The target is a winged helix-turn-helix domain-containing protein from Sphaerotilaceae.

Target sequence, possibly a single domain: MHQEKRTTPEKEAALKALRNEFIGTDAGTQGQRALAALRLFPLTTFELSRCLDVYHPPARIKELRQAGHNIVTLRETVTTEAGVKHSLGKYVLLREAGEERAA

Starting antibody Fv, with each chain numbered sequentially: VH: QVQLKESGPGLVQPSQTLSLTCTVSGFSITSSNFNWVRQATGRGLEWMGGVLFSGLTFYNSALKSRLTITRDTSKSQVFLKMHSLQSEDTATYYCARKSPTSTKNPSERFAWGQGTTVTVSS VL: DIQMTQSPASLSASLGETVTIECRASEDIEIMVAWYQQKPGKSPQLLIYNAKFLATGVPSRFSGSGSGTQYSLKINSLQSEDVASYFCQHIASLYTTFGGGTKLELK

In silico complex, binder last:
């Protein structure tokens, strides 16, 4: 088990509230949930799947990127109790499609 | 178009309860998150707490024992109630919006009210 | 809670100079930083969100940069209307905090 920053109870509750605002299992609705949550916080694939019922997070993120949303994946290396290193990713929404740009 | 306006008593005595109202126009308050932030004169900004579009509330741990945030969606109002006021609670109080809904204008997503000044004095 | 340490607390500069304001987070905030300008007697106004994106109407002489725990606001070619206080804010979680602020004055 690695010691990644855990989802706080408050973040989990907020994500589950968003899940309840966008009921549905289709990819479009999953994308809406993901986008709404990314406006509030960075999200791991685990948070997308377990808290927002986004069943294939990389695919939904790809679709949001194709729609013009600037979403980056930030990587950090964590060390498990056994000393094994692995990479964890988080999705961060930098800019939404259609946001006005400064002149 | 998006506007937030704080209102309150101006002057309050120590040990009393502060009640502030943020009146919102230009959007539905169930589509936004709101925060209360205060600033003592010549000092920095202190986040006090907030309410999510869902109604879930969360508070600065230093204040949460005496702070309650509520809202009335039918009146488009967000409320702050803070008990046991002392002189160090003298500040300008702001409500601020962060919307989870899509907008084309970031300033509407991160909007602030004009602030209301509260003085705690006997 | 994530602490935001802002420096300098005050800054005096001449018109046309370039100034830089720093903000350090106690932990990685993943570029989720906003910068605000607050003119005397007014509420804060958003300058920059997500570390580097200018809010609508903000002059291009303002720029933001940084990653991880270290972030900067830069003002190129300082103008008289830039006299204000500036604040960073992390927006990476519900429990947001502000830097202590920087008061910018003209020499």
């Amino acid at each position: 088990m690695h010691q990644e920053k855990r989802t706080t109870p408050e973040k989990e509750a907020a994500l589950k509230a968003l899940r309840n605002e966008f009921i549905g299992t289709d990819a479009g609705t999953q994308g809406q949930r993901a986008l709404a949550a990314l406006r509030l916080f960075p999200l791991t694939t685990f948070e997308l799947s377990r808290c927002l019922d986004v069943y294939h997070p990389p695919a939904r993120i790809k679709e949001l990127r194709q729609a013009g949303h600037n979403i980056v994946t930030l990587r950090e290396t964590v060390t498990t109790e056994a000393g094994v290193k692995h990479s964890l990713g988080k999705y961060v929404l930098l800019r939404e499609a259609g946001e006005e740009r400064a002149a | 178009q998006v506007q937030l306006k704080e209102s309150g008593p101006g002057l309050v005595q120590p040990s009393q309860t502060l009640s502030l109202t943020c009146t919102v126009s230009g959007f539905s308050i169930t589509s936004s998150n709101f925060n209360w932030v205060r600033q003592a004169t010549g000092r920095g900004l202190e986040w006090m707490g907030g309410v999510l579009f869902s109604g879930l509330t969360f508070y600065n741990s230093a204040l949460k024992s005496r702070l309650t945030i509520t809202r009335d969606t039918s009146k488009s109002q967000v409320f702050l109630k803070m008990h046991s006021l002392q002189s160090e609670d003298t500040a300008t109080y702001y409500c601020a919006r962060k919307s989870p809904t899509s907008t084309k204008n970031p300033s509407e997503r991160f909007a602030w009210g004009q602030g209301t000044t509260v003085t705690v004095s006997s | 809670d994530i602490q935001m340490t802002q420096s300098p607390a005050s800054l005096s500069a001449s018109l046309g100079e370039t100034v830089t304001i720093e903000c350090r987070a106690s932990e990685d905030i993943e570029i989720m930083v906003a910068w605000y300008q607050q003119k005397p007697g007014k509420s804060p106004q958003l300058l920059i969100y997500n570390a580097k994106f200018l809010a609508t109407g903000v002059p291009s002489r303002f720029s933001g940069s940084g990653s991880g725990t270290q972030y900067s606001l830069k003002i190129n070619s300082l103008q008289s209307e830039d006299v204000a206080s500036y604040f960073c804010q992390h927006i990476a979680s519900l429990y947001t905090t502000f830097g202590g602020g920087t008061k910018l004055e003209l020499k």

Every structure and outcome here is a computed prediction, unconfirmed by experiment.

Problem: The starting design is the first baseline. Its light L94, in CDR-L3, rests against target E10 and F41. Is light L94H likely to strengthen binding?

Solution: No, it probably weakens binding greatly. The variant has no reliable pose, so its contacts are unknown. Polar histidine may be a poor substitute for leucine against the F41 ring.

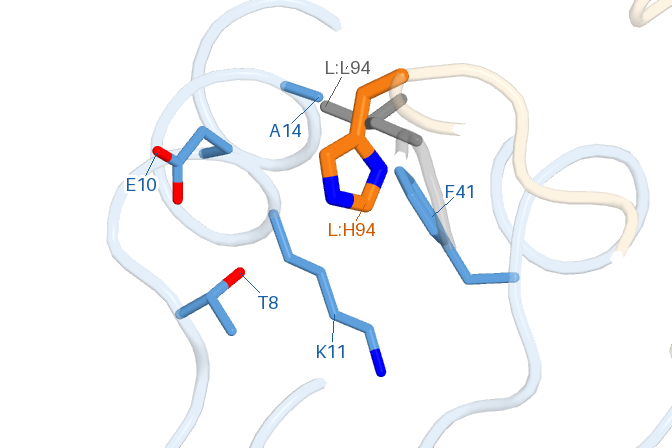
Light L94H near target E10 and F41, with the old side chain gray, the new one orange and target residues blue. These views use one predicted model apiece and draw its polar contacts as dashes; only those that persist from model to model count as bonds in the text.

Problem: Heavy S102 hydrogen-bonds to target E96. Light E30 lies against target P42, L74 and K90, forming a salt bridge with K90 but sitting near the like-charged E76. Heavy S102Q + light E30D would impair recognition of the target. True?

Solution: True, recognition is predicted to suffer, and no dependable pose emerges. Aspartate keeps the negative charge with less surface for packing, but either substitution could be responsible.

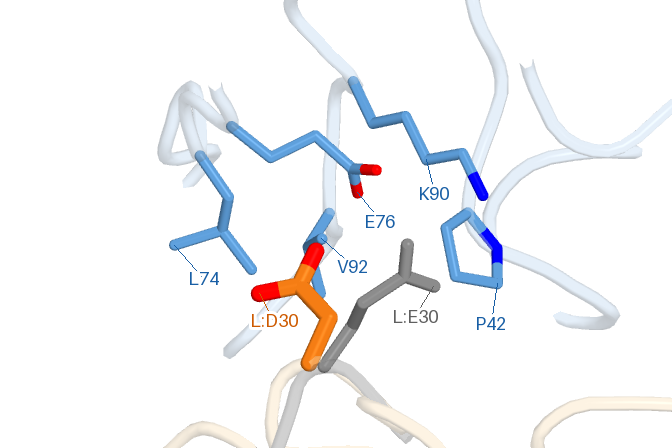
Light E30D, overlaid on the baseline pose, near target L74, E76 and K90.

Problem: Light L94 still contacts target E10 and F41. What is the expected binding outcome of light L94K?

Solution: Probably much diminished binding, again with an uncertain pose. Lysine could in principle pair with E10, but target K11 is also close, and a charge likely suits F41 poorly.

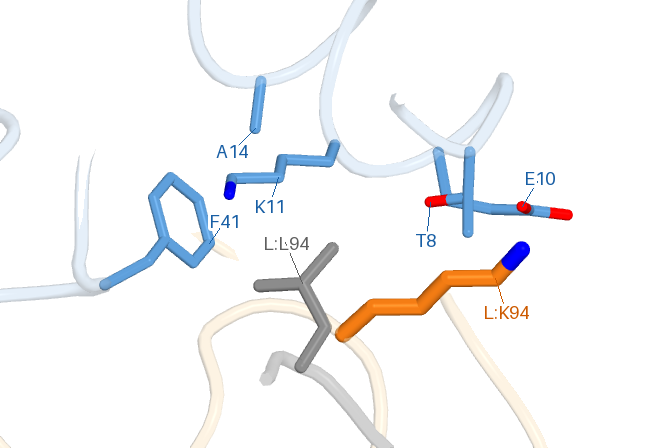
Light L94K, overlaid on the baseline pose, near target E10, K11 and F41.

Problem: Heavy P100, in CDR-H3, has a backbone hydrogen bond to target R39. Does heavy P100R leave predicted binding unchanged?

Solution: No, it goes up, and this variant becomes the baseline. Arginine keeps the backbone bond, packs against target L40 and forms a salt bridge with target E21. Its long stem and positive tip appear to suit a nonpolar patch with an acid at its edge.

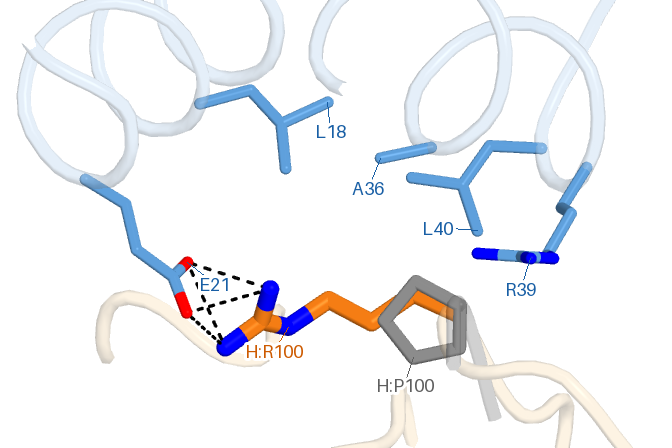
Heavy P100R near target E21, R39 and L40.

Problem: Heavy L56 grazes target E10 and A13, and heavy N105 grazes target E100. Is heavy L56K + N105K likely to strengthen binding?

Solution: No, it probably weakens it. Both lysines pack more closely against those residues, yet neither forms a salt bridge. Contacts shift elsewhere, with light L94 leaving target E10 and light E30 leaving target P42. The baseline stands.

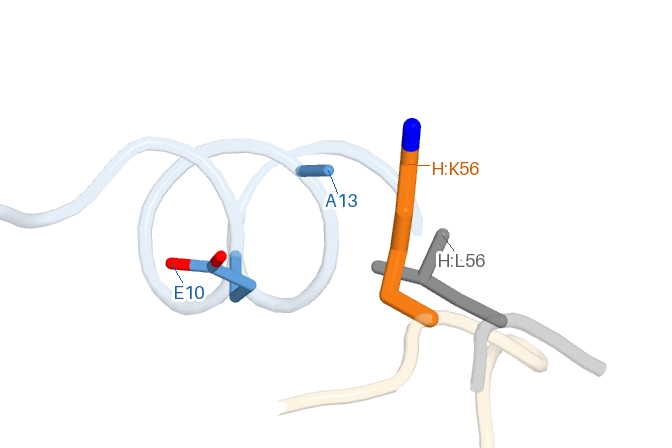
Heavy L56K near target E10 and A13.

Problem: Heavy F53 covers target A17, L18 and L40. Heavy K104 packs against target E100, and their backbones share a hydrogen bond. Heavy F53M + K104T would impair recognition. True?

Solution: True, impairment is predicted. Methionine keeps L18 and L40 but loses A17, while threonine drops the backbone bond and only skims target G98 to E100. Either loss could account for the decline.

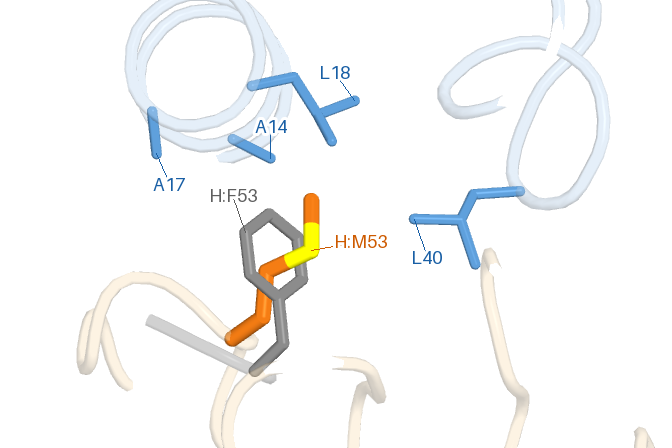
Heavy F53M near target A17, L18 and L40.

Problem: Light F53, in CDR-L2, lies against target L94 and R95. What is the expected binding outcome of light F53L?

Solution: Probably unchanged binding, so the baseline keeps phenylalanine. Leucine reaches the same residues, although a few other contacts shift. Nonpolar coverage seems to be enough here, with or without a ring.

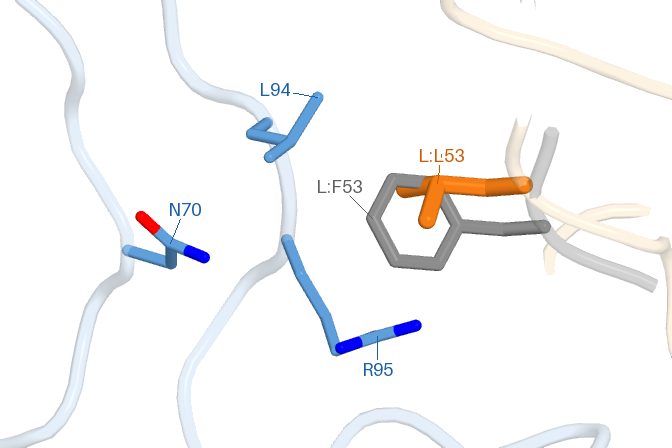
Light F53L near target L94 and R95.

Problem: Light E30, in CDR-L1, packs against target P42, L74 and K90, attracted by K90 and close to the negative E76. Does light E30L leave predicted binding unchanged?

Solution: No, it rises, and the substitution joins the baseline. Leucine keeps the packing and extends it to E76, while light I31 gains target L74. Removing the repulsion and covering nonpolar surface apparently outweigh the loss of salt bridges here and between light E27 and target K5.

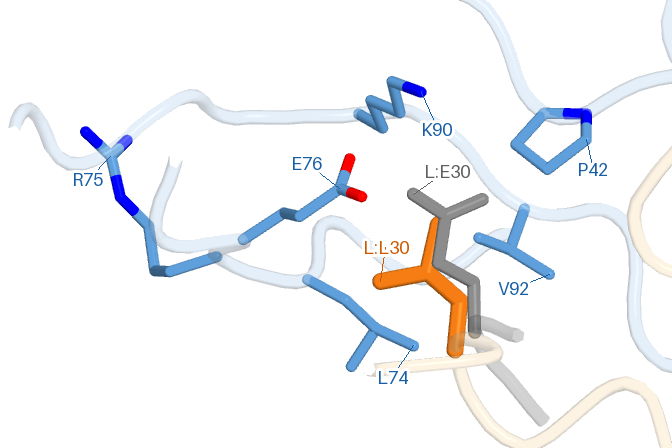
Light E30L near target P42, L74, E76 and K90.

Problem: Light L94 remains against target E10 and F41. Is light L94Q likely to strengthen binding?

Solution: No, it probably weakens it, and leucine stays. Glutamine only brushes target E10, K11 and F41. Even an uncharged polar group seems unable to replace the hydrophobic contact.

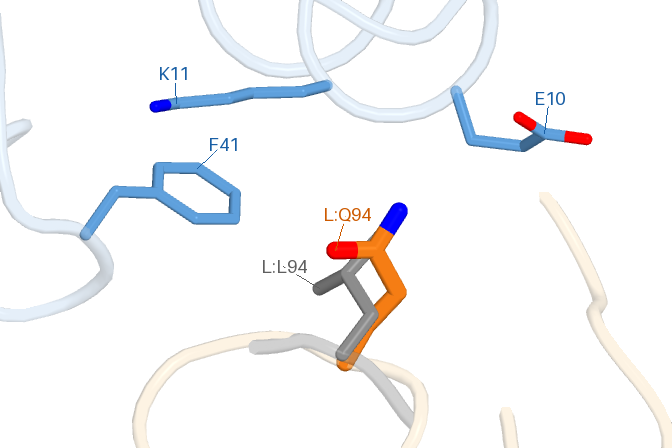
Light L94Q near target E10, K11 and F41.

Problem: Heavy S102 hydrogen-bonds to target E96, and light L30 covers target P42, L74, E76 and K90. Heavy S102R + light L30A would impair recognition. True?

Solution: True, poorer recognition is expected. Arginine gains a salt bridge with E96 and a hydrogen bond to the target A97 backbone, but alanine scarcely reaches target L74, K90 and V92. The lost packing is a plausible cause, though this round cannot separate the substitutions.

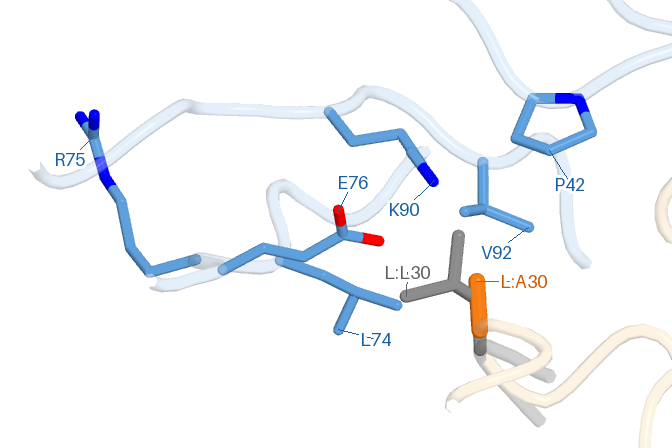
Light L30A near target P42, L74, K90 and V92.

Problem: Heavy R100 engages target E21, R39 and L40. Light Y49, a framework residue, hydrogen-bonds to target R95 and E99. What is the expected binding outcome of heavy R100D + light Y49R?

Solution: Probably diminished binding. Light R49 forms a salt bridge with E99 and bonds to the target L94 backbone, but heavy D100 retains only a faint contact with R39. Losing the E21 pairing may well hurt, consistent with the earlier gain from heavy P100R, though light Y49R may contribute too.

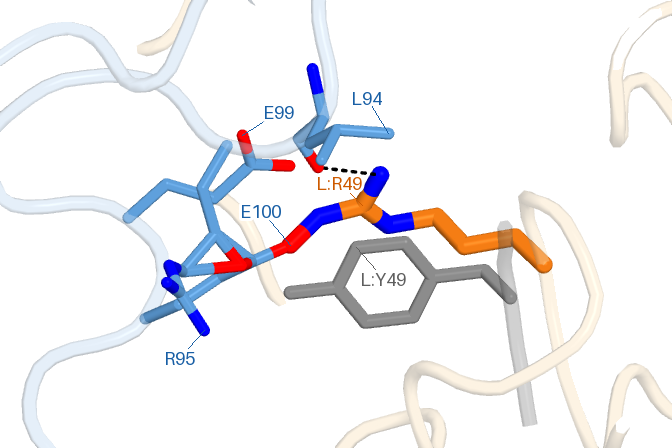
Light Y49R near target L94, R95 and E99.

Problem: Light L94 sits against target E10 and F41. Does light L94F leave predicted binding unchanged?

Solution: Yes, roughly, so leucine is retained. The ring keeps both contacts and adds target K11 and A14, while heavy L52 loses A14. Alongside histidine, lysine and glutamine, this suggests that the position needs a hydrophobic side chain but gains little from extra size.

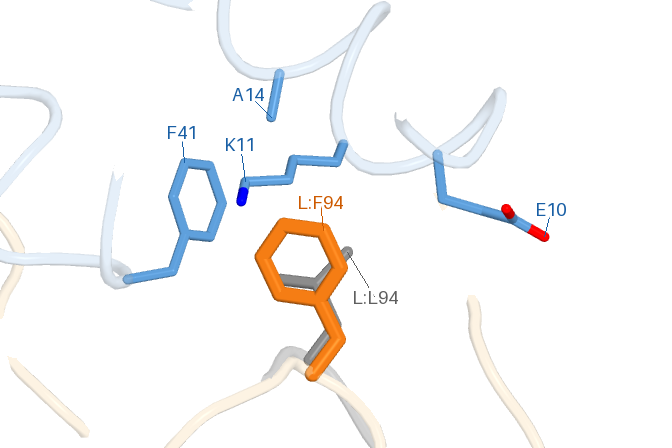
Light L94F near target E10, K11, A14 and F41.

Problem: Heavy N105, in CDR-H3, makes only a glancing contact with target E100. Is heavy N105G likely to strengthen binding?

Solution: No, it probably weakens it. Glycine just skims target E99, while light L54 loses target A102 and light T56 loses its hydrogen bond to E100. A more flexible loop may hold the target's tail less well.

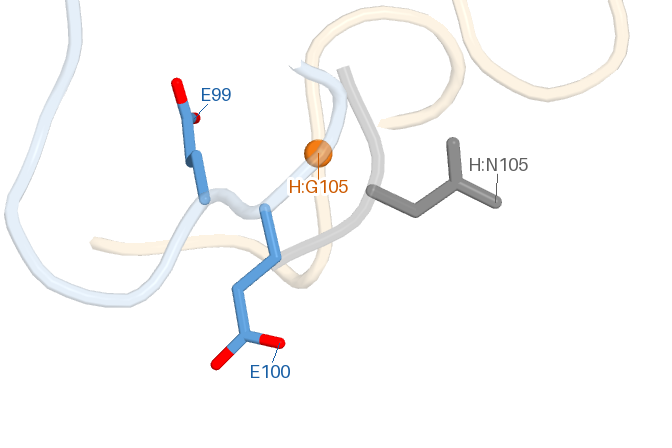
Heavy N105G near target E99 and E100.

Problem: Light N50 hydrogen-bonds to the backbone of target L93 and L94 and packs against L94. Light N50F would impair recognition. True?

Solution: True, and the predicted loss is large. Phenylalanine packs against target V92 and L94 but cannot make those bonds, and light Y49 also loses its bonds to target R95 and E99. Despite its nonpolar side chains, this strand appears to need a polar partner for its backbone.

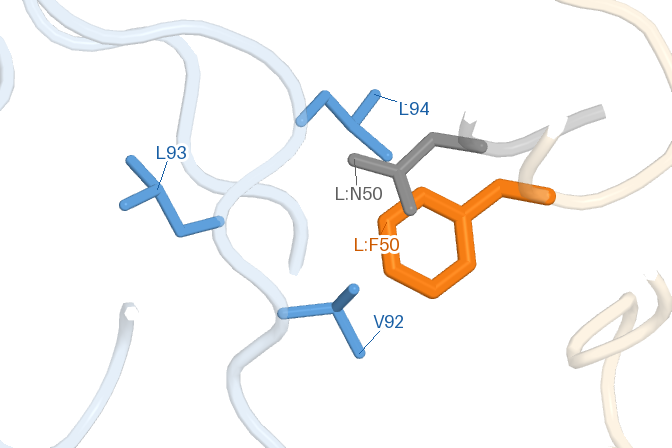
Light N50F near target V92, L93 and L94.

Problem: Light M32 contacts target P42 and V92, and light Y49 hydrogen-bonds to target R95 and E99. What is the expected binding outcome of light M32W + Y49K?

Solution: Probably much diminished binding. Tryptophan adds target F41 and lysine forms a salt bridge with E99, but light N50 loses its bonds to the target backbone and light F53 leaves R95. Either substitution may displace CDR-L2 from the strand.

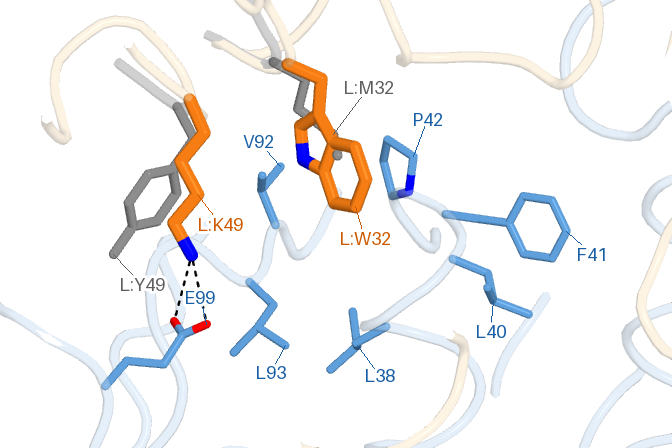
Light M32W + Y49K near target F41, P42, V92 and E99.

Problem: Heavy T101 lightly touches target R39. Does heavy T101Q leave predicted binding unchanged?

Solution: No, it goes down, so threonine stays. Glutamine touches R39 just as lightly. Light T56 loses its bond to target E100, but the contacts offer no clear explanation.

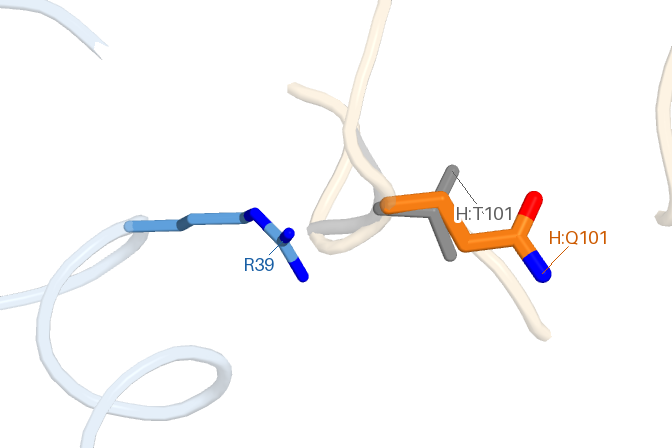
Heavy T101Q near target R39.

Problem: Light L30 packs against target P42, L74, E76 and K90. Is light L30F likely to strengthen binding?

Solution: No, it is probably neutral, and the baseline keeps leucine. Phenylalanine holds L74 and K90 but gives up P42 and E76, while light M32 gains target F41. A larger hydrophobic group seems tolerated without further benefit.

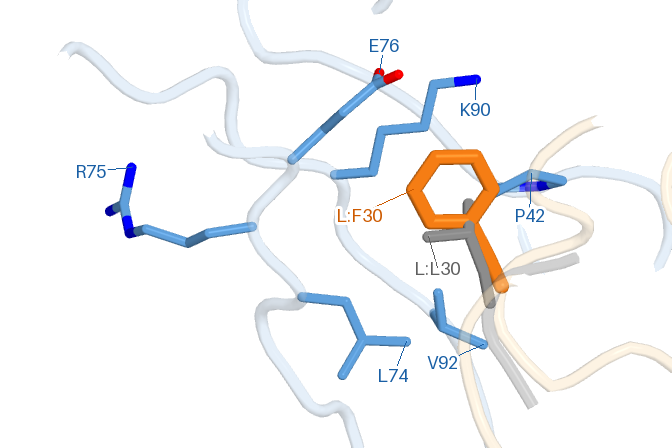
Light L30F near target P42, L74 and K90.

Problem: Heavy K104 packs against target E100 and shares a backbone hydrogen bond with it. Light S93 has no consistent target contact. Heavy K104P + light S93A would impair recognition. True?

Solution: Not true; recognition is predicted to improve greatly, and both substitutions enter the baseline. Proline keeps the backbone bond, and alanine packs against target L40 and F41. Heavy K98 gains a bond to the target R39 backbone, while heavy S102 loses its bond to target E96. Proline may stiffen CDR-H3 and alanine may suit the nonpolar patch, but their separate effects are unknown.

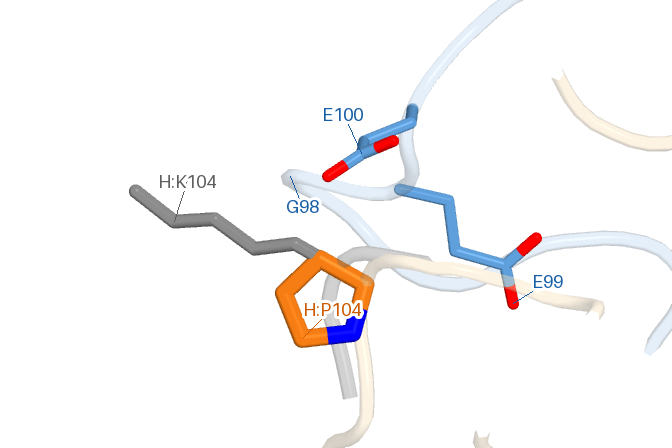
Heavy K104P near target G98, E99 and E100.

The best design overall carries heavy P100R + K104P and light E30L + S93A. It has a confidently modelled interface and is predicted to bind far better than the starting design.

Final sequence: VH: QVQLKESGPGLVQPSQTLSLTCTVSGFSITSSNFNWVRQATGRGLEWMGGVLFSGLTFYNSALKSRLTITRDTSKSQVFLKMHSLQSEDTATYYCARKSRTSTPNPSERFAWGQGTTVTVSS VL: DIQMTQSPASLSASLGETVTIECRASEDILIMVAWYQQKPGKSPQLLIYNAKFLATGVPSRFSGSGSGTQYSLKINSLQSEDVASYFCQHIAALYTTFGGGTKLELK

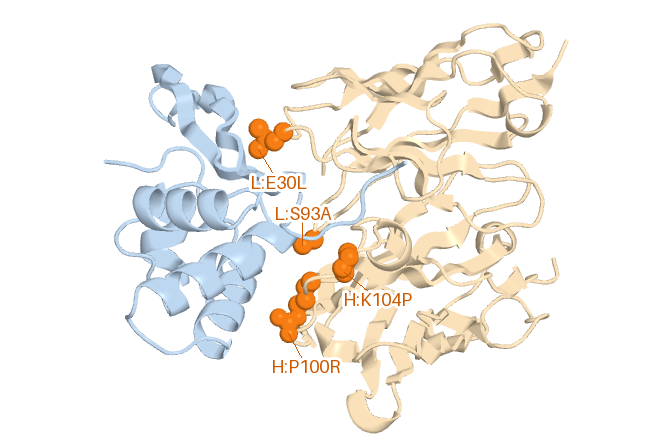
The final complex, with the target pale blue, the binder pale orange and side chains that differ from the start as orange spheres.

Against this target, the predictions favor nonpolar side chains on its hydrophobic patches. Leucine or phenylalanine serves at light 94 against target F41, at light 30 against target L74 and K90, and at light 53 against target L94 and R95. The best design also has heavy F53 on target A17, L18 and L40, and a small alanine at light 93 against target L40 and F41.

The favored polar contacts are specific: arginine at heavy 100 pairing with target E21, and asparagine at light 50 bonding to the backbone of target L93 and L94. Light Y49 bonds to target R95 and E99, and both variants that replace it fare worse, though each carries another change. CDR-H3 holds the acidic tail through heavy R109 at target E99 and a backbone bond from heavy 104 to target E100, which proline preserves.

The predictions argue against polar or charged residues at light 94, an acid at light 30, phenylalanine at light 50, glutamine at heavy 101 and glycine at heavy 105. They also caution against adding a positive charge simply because a target glutamate is near, since several variants gain a salt bridge, lose packing or backbone bonds, and are expected to bind more weakly.